How does a small helical protein hold on to a surface where exposed hydrophobic side chains sit right beside polar groups and the backbone of a strand? That was the problem at this site on a response regulator from Spirosoma (the sequence may be just one domain). Structures and binding effects here are all model predictions, so experiments might show something different.

Target: MDDFNPPPATNRRTIQRTRILLIDDNPDQCDIIQTVLHDCMPEVDLSIASTGESAFNQLRHCLDAKQVLPRLILLDLYLPLAEDGFRIIEQAKSSDSPYRLVPITLLSQSVRQPDVQRGYDLGANSYIAKPTSYAQWLLYMESLRDYWWHTVTPPPG

Starting minibinder, 66 residues: QEENREYIEQFILDFVIKFANAKVQGEKITEEEIDSFLSRAKRQLEEYGDTGYTLESFKALIKRLQ

Backbone model:
């Protein structure tokens, strides 16, 4: 219970209840990411969706409950097919979508340019070449932690 | 103003992930890549005002990531 903080009265961002939405149908990978985040950034809430339907249900719930949207979507492109991942990007980034400003980082095992490039063309913001080890995942998450520190508490001007 | 800040933060995230990719692969981000990032950051700051970010913010970020 100690890790729940109500939203502040102002519209200030805090790191205490930042949420990441992981869209990934591989439970072993979800477990690794959850473990790394817990070790590296225990104050960040990880939400997991194994399908696009579940992901958009969770996003809609955030809007309906007037909760802050996730700060980042981690999207495994193959769910189980790349076309499933492309559909999610397309829906989230459409011009009428309330989620169009939520960044999407693709998780891809392949360095194949066409799939990653198509993801970018549909509106994905970045990609991660899926790590094979806890240590490599930790390097990515430490970089994300440094990002969140910087965006939550900007340096003095 | 909140939307401007979100655009800047998306730009930051893209660079952070590129840095992390290079680090995982045992590569360094080159001075040319850093200069390109800072040039793009300056343009983002000119386009998206009143965000609390400055060019010094981006230089500080690069220092933290290295």
């Amino acid at each position: 219970m100690d890790d729940f903080n109500p939203p502040p009265a102002t519209n200030r961002r805090t790191i205490q209840r930042t949420r990441i939405l992981l869209i990934d149908d591989n439970p072993d990978q979800c477990d690794i990411i959850q473990t790394v985040l817990h070790d590296c950034m225990p104050e960040v809430d990880l939400s997991i969706a194994s399908t696009g339907e579940s992901a958009f249900n969770q996003l809609r719930h955030c809007l309906d409950a007037k909760q802050v949207l996730p700060r980042l979507i981690l999207l495994d492109l193959y769910l189980p097919l790349a076309e499933d991942g492309f559909r999610i990007i397309e829906q989230a980034k459409s011009s009428d979508s309330p989620y169009r400003l939520v960044p999407i980082t693709l998780l891809s095992q392949s360095v194949r340019q066409p799939d990653v490039q198509r993801g970018y063309d549909l509106g994905a913001n970045s990609y991660i070449a899926k790590p094979t080890s806890y240590a490599q995942w930790l390097l990515y998450m430490e970089s994300l932690r440094d990002y969140w520190w910087h965006t939550v508490t900007p340096p003095p001007g | 103003q909140e939307e401007n800040r979100e655009y800047i933060e998306q730009f930051i995230l893209d660079f952070v992930i590129k840095f992390a990719n290079a680090k995982v692969q045992g590569e360094k981000i080159t001075e040319e890549e850093i200069d390109s990032f800072l040039s793009r950051a300056k343009r983002q700051l000119e386009e998206y005002g009143d965000t609390g970010y400055t060019l010094e913010s981006f230089k500080a970020l690069i220092k933290r990531l290295q």

The binder laid its first helix across the target's helices and strands, with further contacts from a loop and its third helix. Each round mutated the best design so far, the parent sequence.

Round 1 was I12→V, at a first-helix residue that packed on target Y147. The predicted effect was stronger binding. Valine kept that contact while the pose shifted: binder R5 hydrogen-bonded to the target's T153 backbone, and binder Y53 and L61 settled against target V152 and Y147, respectively. The smaller side chain may have allowed this reseating, and it was carried forward.

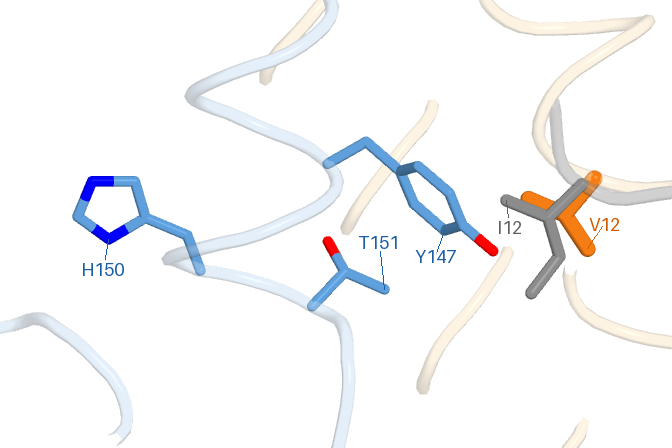
I12→V beside target Y147, H150 and T151, with the old side chain gray, the new one orange and target residues blue. Throughout, dashed lines are the polar contacts of just the one model drawn; the text counts only contacts that most of the models share.

Round 2 was N21→E + R64→K. In the first helix, N21 hydrogen-bonded to the target's Y127 backbone and to Y140, while R64, in the third, bonded to target H150 and T151. Predicted affinity fell far below the parent's, and no reliable pose emerged. Glutamate cannot donate hydrogen bonds as an amide does, and lysine offers fewer than arginine, but either mutation could have been responsible.

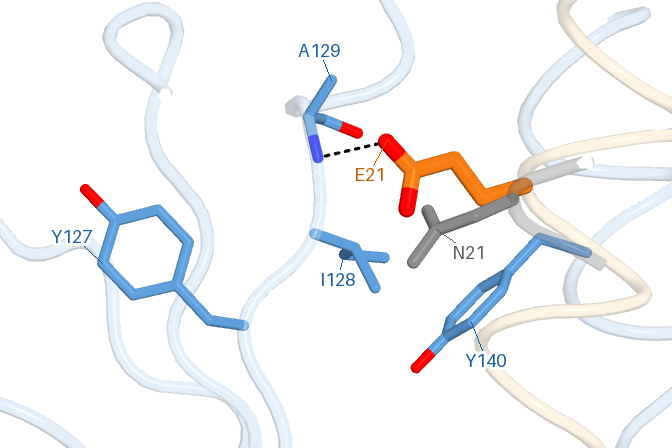
N21→E with target Y127, I128, A129 and Y140.

Round 3 was E6→L + V12→I, at first-helix residues resting on target L101 and Y147, respectively. The pair was predicted to be binding-neutral. Both contacts survived and isoleucine also reached target H150, though binder R5 and Y53 lost the contacts gained in round 1. Leucine may have offset the return to isoleucine, or the preference for valine may be modest. The parent stayed.

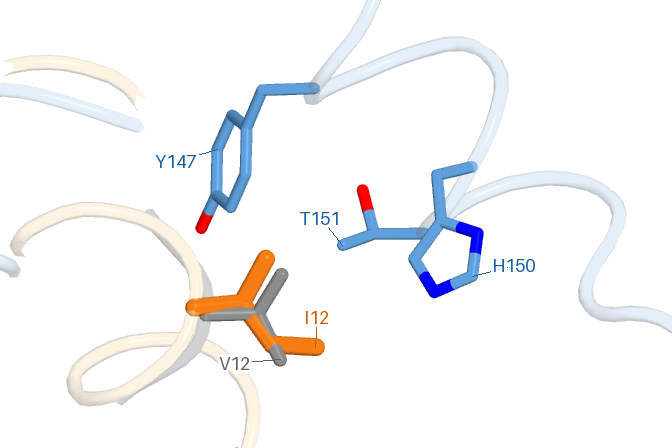
V12→I with target Y147, H150 and T151.

Round 4 was I17→F + S57→K. Midway along the first helix, I17 packed on target strand residues T105 and S126, while S57 in the third helix only grazed target T151. Binding was predicted to strengthen. Phenylalanine spanned target T105, I128, Y140 and L144, and binder D14 gained a hydrogen bond to target Y120. Lysine merely brushed target T151 and T153. The ring plausibly filled the space between strands and helix better, although the round did not separate the mutations. Both entered the parent sequence.

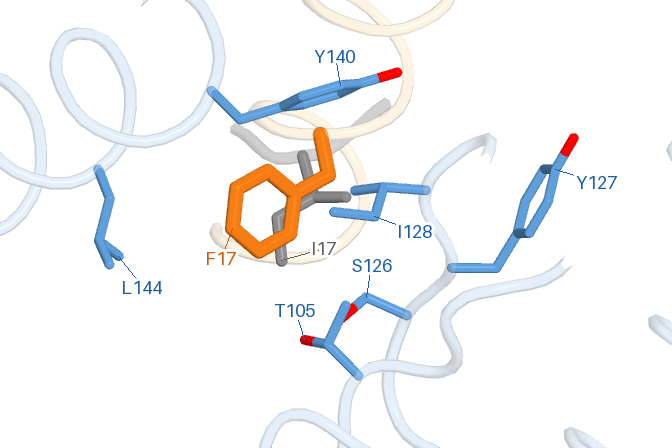
I17→F among target T105, S126, I128, Y140 and L144.

Round 5 was K57→T, replacing that lysine and its glancing contact with target T151 and T153. Computed affinity dropped. Threonine packed on target T151, but binder F58 lost its own contact there. A β-branched residue may have sat less comfortably in the helix and disturbed its neighbor, so lysine stayed.

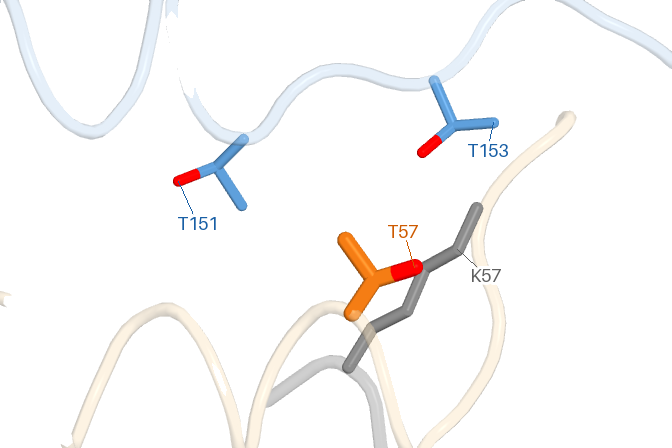
K57→T near target T151 and T153.

Round 6 was K23→R, toward the end of the first helix, where lysine lay against target L139. The swap neither favored nor disfavored predicted binding. Arginine only skimmed target L139 and S143, suggesting that this edge position accepts either long, positive side chain. Lysine was retained.

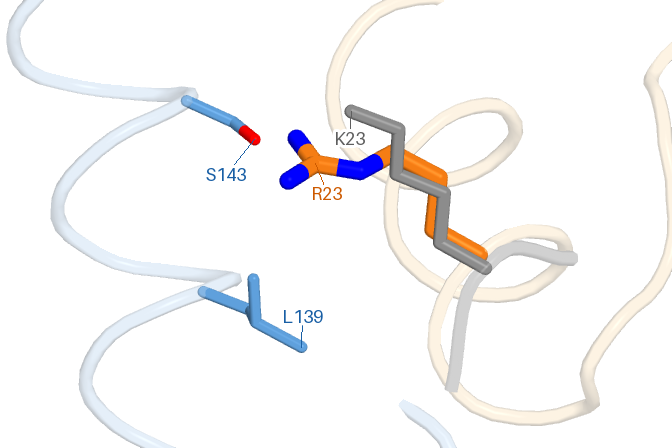
K23→R beside target L139 and S143.

Round 7 was L13→K, at a first-helix leucine packed on target Y147. The predicted result was much weaker binding, and the model could not place the binder with confidence. Lysine probably brought a charge into a hydrophobic part of the interface, where shedding its water would be costly.

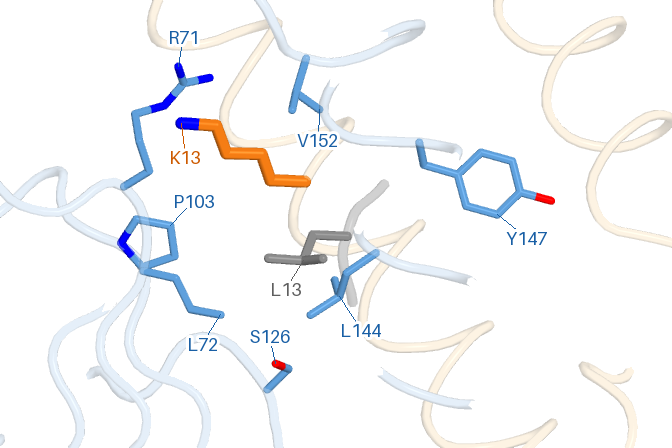
L13→K with target L72, P103, L144 and Y147.

Round 8 was F17→Y, adding a hydroxyl to the ring that sat among target T105, I128, Y140 and L144. Predicted affinity diminished sharply. Tyrosine kept most of that packing but traded target L144 for S126, and its hydroxyl found no hydrogen bond to the target. Burying an unpaired polar group could explain the loss.

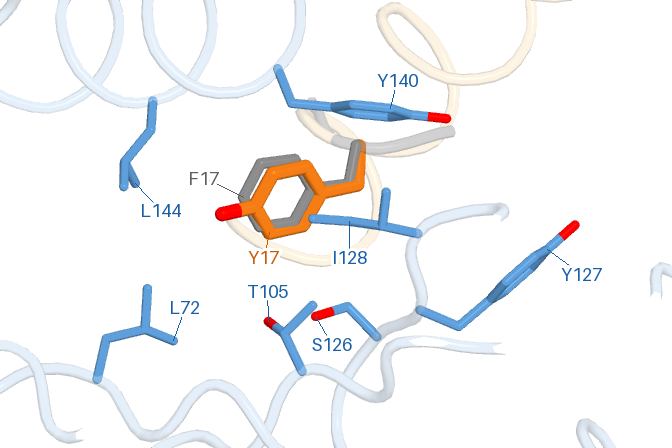
F17→Y among target T105, S126, I128, Y140 and L144.

Round 9 was N21→F. In this parent, the asparagine hydrogen-bonded to the backbone of target Y127 and A129 and to Y140, and packed on I128 and Y140. The mutation strongly disfavored modelled binding, leaving no dependable pose. A phenyl ring cannot make those bonds and was probably too bulky as well.

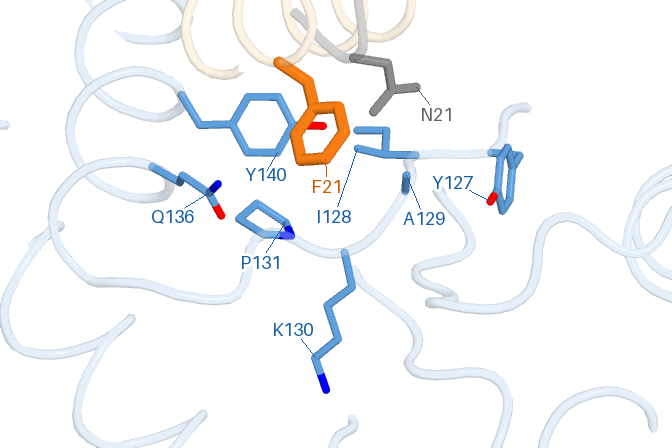
N21→F with target Y127, I128, A129 and Y140.

Round 10 was A20→Y, at a first-helix alanine tucked against target Y140. The computed effect was weaker binding. Tyrosine touched target L139, Y140 and S143, but binder V16 came away from target S143 and Y147, and binder F17 from target L144. The large ring seems to have propped the helices apart, so alanine stayed.

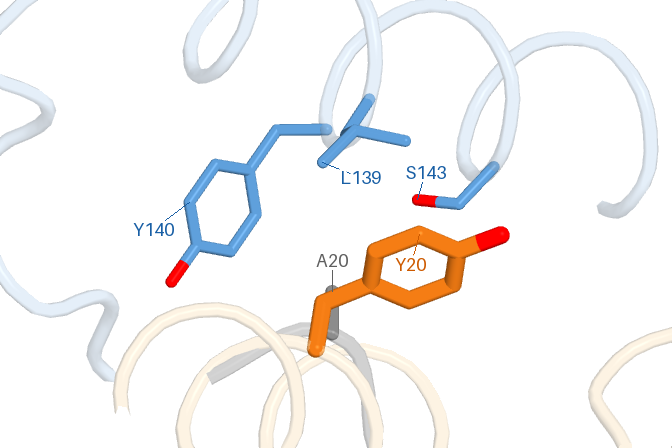
A20→Y against target L139, Y140 and S143.

Round 11 was N21→A + L61→F, replacing the amide bonded to the target's strand and the third-helix leucine on target Y147. Affinity was computed to be lower than the parent's. Alanine retained only packing on target Y140, while phenylalanine spread over target D146, Y147 and T151. The missing hydrogen bonds were a plausible cause, though the ring could have contributed.

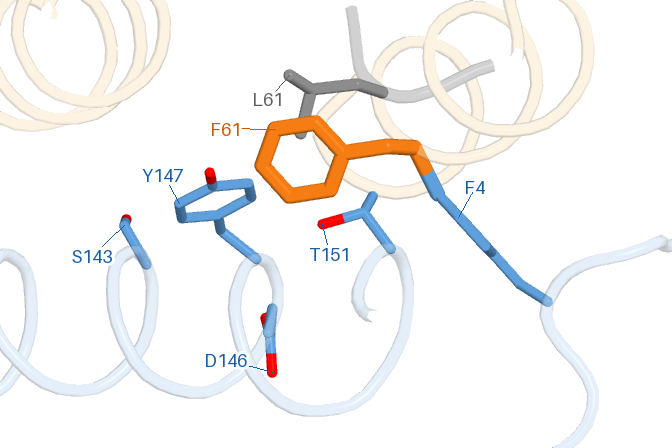
L61→F with target D146, Y147 and T151.

Round 12 was N21→I, again at the asparagine bonded to target Y127, A129 and Y140. This heavily disfavored predicted binding, and no trustworthy pose was found. Isoleucine is much closer to asparagine in size than phenylalanine is, so lost polarity, perhaps with awkward branching, looked a better explanation than bulk alone.

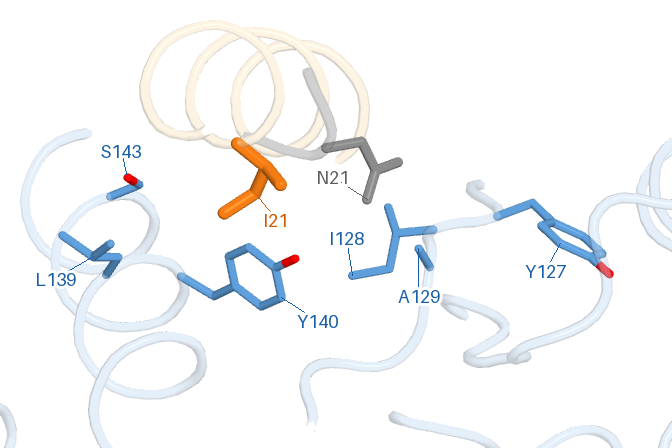
N21→I with target Y127, I128, A129 and Y140.

Round 13 was E3→Y + F17→H. Near the binder's N-terminus, E3 formed a salt bridge with target R100 and packed on L101, while F17 occupied its pocket by target I128 and L144. Binding was expected to be far weaker. Tyrosine kept the packing but not the salt bridge. Histidine hydrogen-bonded to target T105, S126 and Y140, yet lost L144, and binder N21 let go of target Y140. As in round 8, the pocket appeared to dislike a polar ring, though E3→Y may have shared the blame.

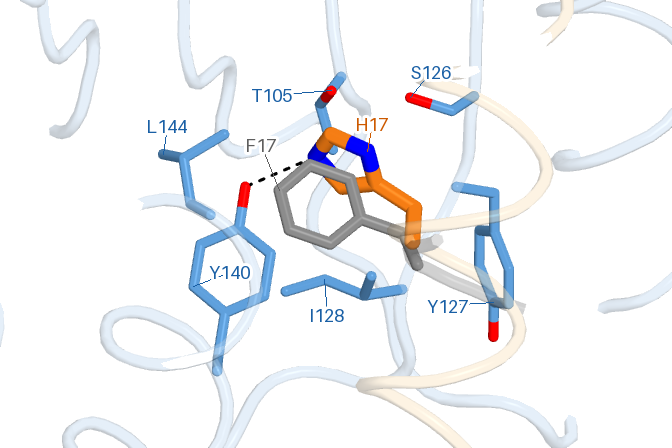
F17→H among target T105, S126, I128, Y140 and L144.

Round 14 was L61→I, an isomer swap at the leucine touching target Y147. Modelled affinity declined. Isoleucine made no consistent contact with the target, and binder F58 slipped off target T151. Moving the branch closer to the backbone probably cost the reach this position needed.

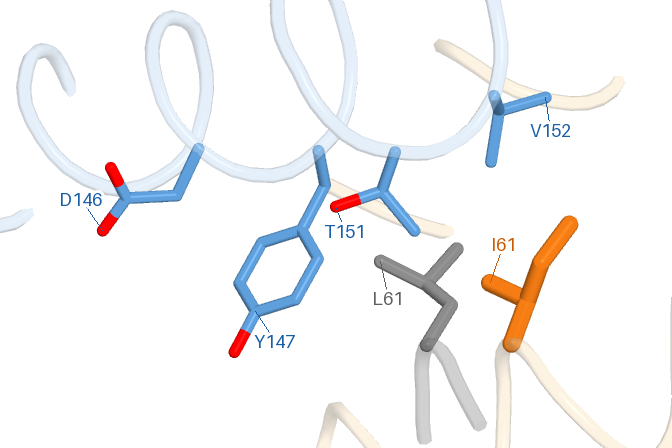
L61→I near target D146, Y147, T151 and V152.

Round 15 was L13→S + L61→N, changing leucines from the first and third helices that both packed on target Y147. Together they were predicted to disfavor binding severely, with no convincing pose. The polar replacements presumably stripped hydrophobic cover from that ring, but their separate shares were unknown.

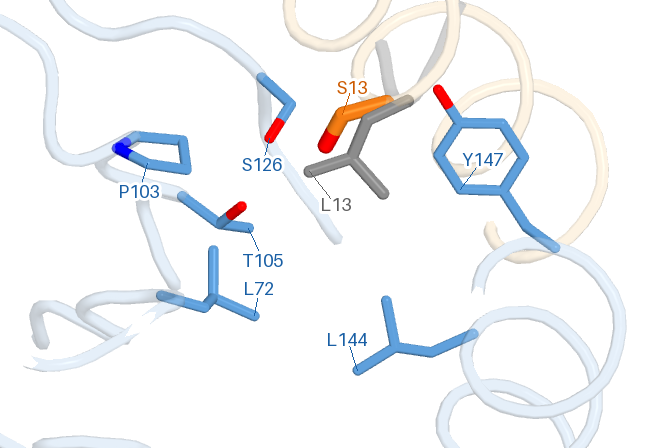
L13→S laid onto the parent's pose, with target L72, P103, L144 and Y147.

Round 16 was N21→Q, lengthening the amide that bonded to target Y127, A129 and Y140. The predicted effect on binding was little or none. Glutamine kept the bond to the target's A129 backbone and the packing on I128 and Y140, while binder D14 and K18 gained bonds to target S126 and Y120, respectively. A neutral amide seemed to matter more than its exact length. The parent kept asparagine.

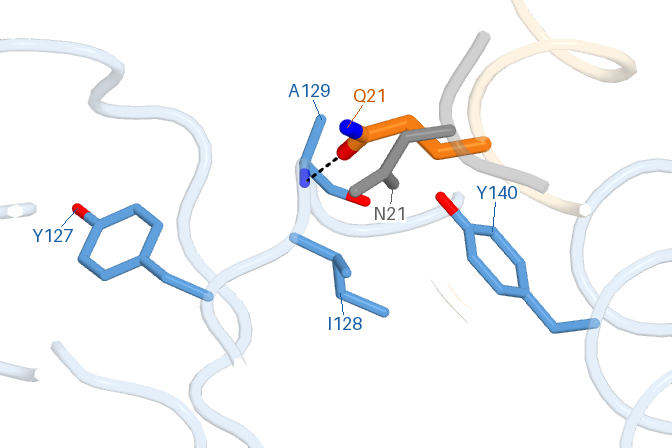
N21→Q with target Y127, I128, A129 and Y140.

Round 17 was D14→A + Y53→F. First-helix D14 hydrogen-bonded to target Y120 and packed on N125 and S126, while Y53, in the loop, lay on target V152 and bonded to the T153 backbone. Predicted affinity held about level. Both hydrogen bonds disappeared, alanine hardly reached the target, and phenylalanine moved onto target Y147. Those bonds may have been worth little, or the new packing compensated. Neither mutation was adopted.

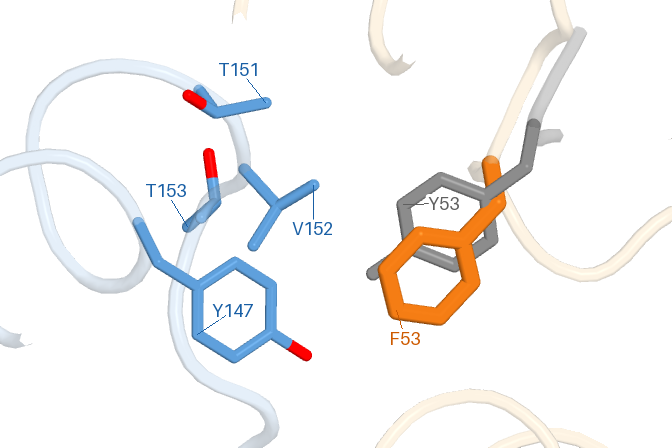
Y53→F with target Y147, T151, V152 and T153.

Round 18 was E3→Q + E9→D, both in the first helix. E3 paired with target R100, and E9 hydrogen-bonded through its backbone to target Y147. The combination was essentially neutral for computed binding. Glutamine stayed on target L101 without the salt bridge, while aspartate bonded to and packed on target Y147. The salt bridge therefore looked dispensable, unless aspartate made up for it, and the parent remained unchanged.

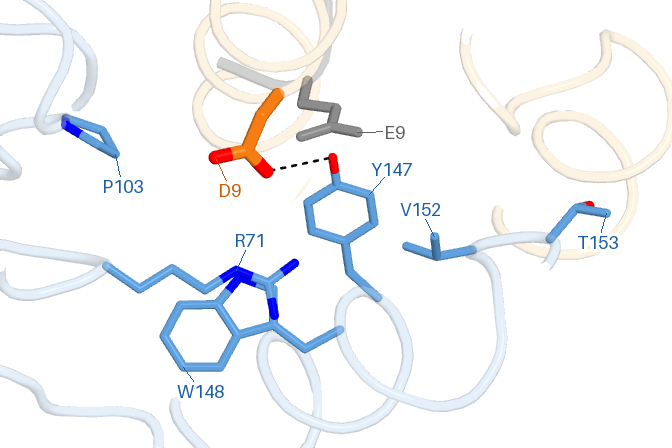
E9→D with target R71, P103, Y147 and T153.

The best design overall came from round 4. It carried I12→V + I17→F + S57→K, had a confidently modelled interface, and was predicted to bind far better than the start.

Final sequence: QEENREYIEQFVLDFVFKFANAKVQGEKITEEEIDSFLSRAKRQLEEYGDTGYTLEKFKALIKRLQ

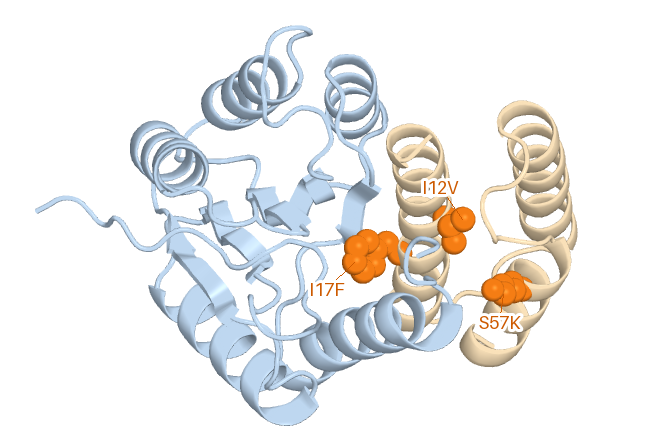
The final complex, with the target pale blue, the binder pale orange and side chains that differ from the start as orange spheres.

For this target, the predictions favor a first helix that combines hydrophobic packing with a polar anchor. Binder position 17 wants a nonpolar ring, phenylalanine, among target T105, I128, Y140 and L144. Position 21 wants a neutral amide, asparagine or glutamine, facing the strand backbone around target A129. Between them, position 20 does better as a small alanine against target Y140. Around target Y147, the preferred set is leucine at binder positions 13 and 61 and, less firmly, valine at 12. Lysine is favored over threonine at binder position 57, despite making little contact.

The same predictions argue against charge at binder position 13, polar rings at 17, bulk at 20, large hydrophobic residues at 21 and β-branching at 61. Binder positions 3, 6, 9, 14, 23 and 53 look more forgiving, although most were changed only in pairs.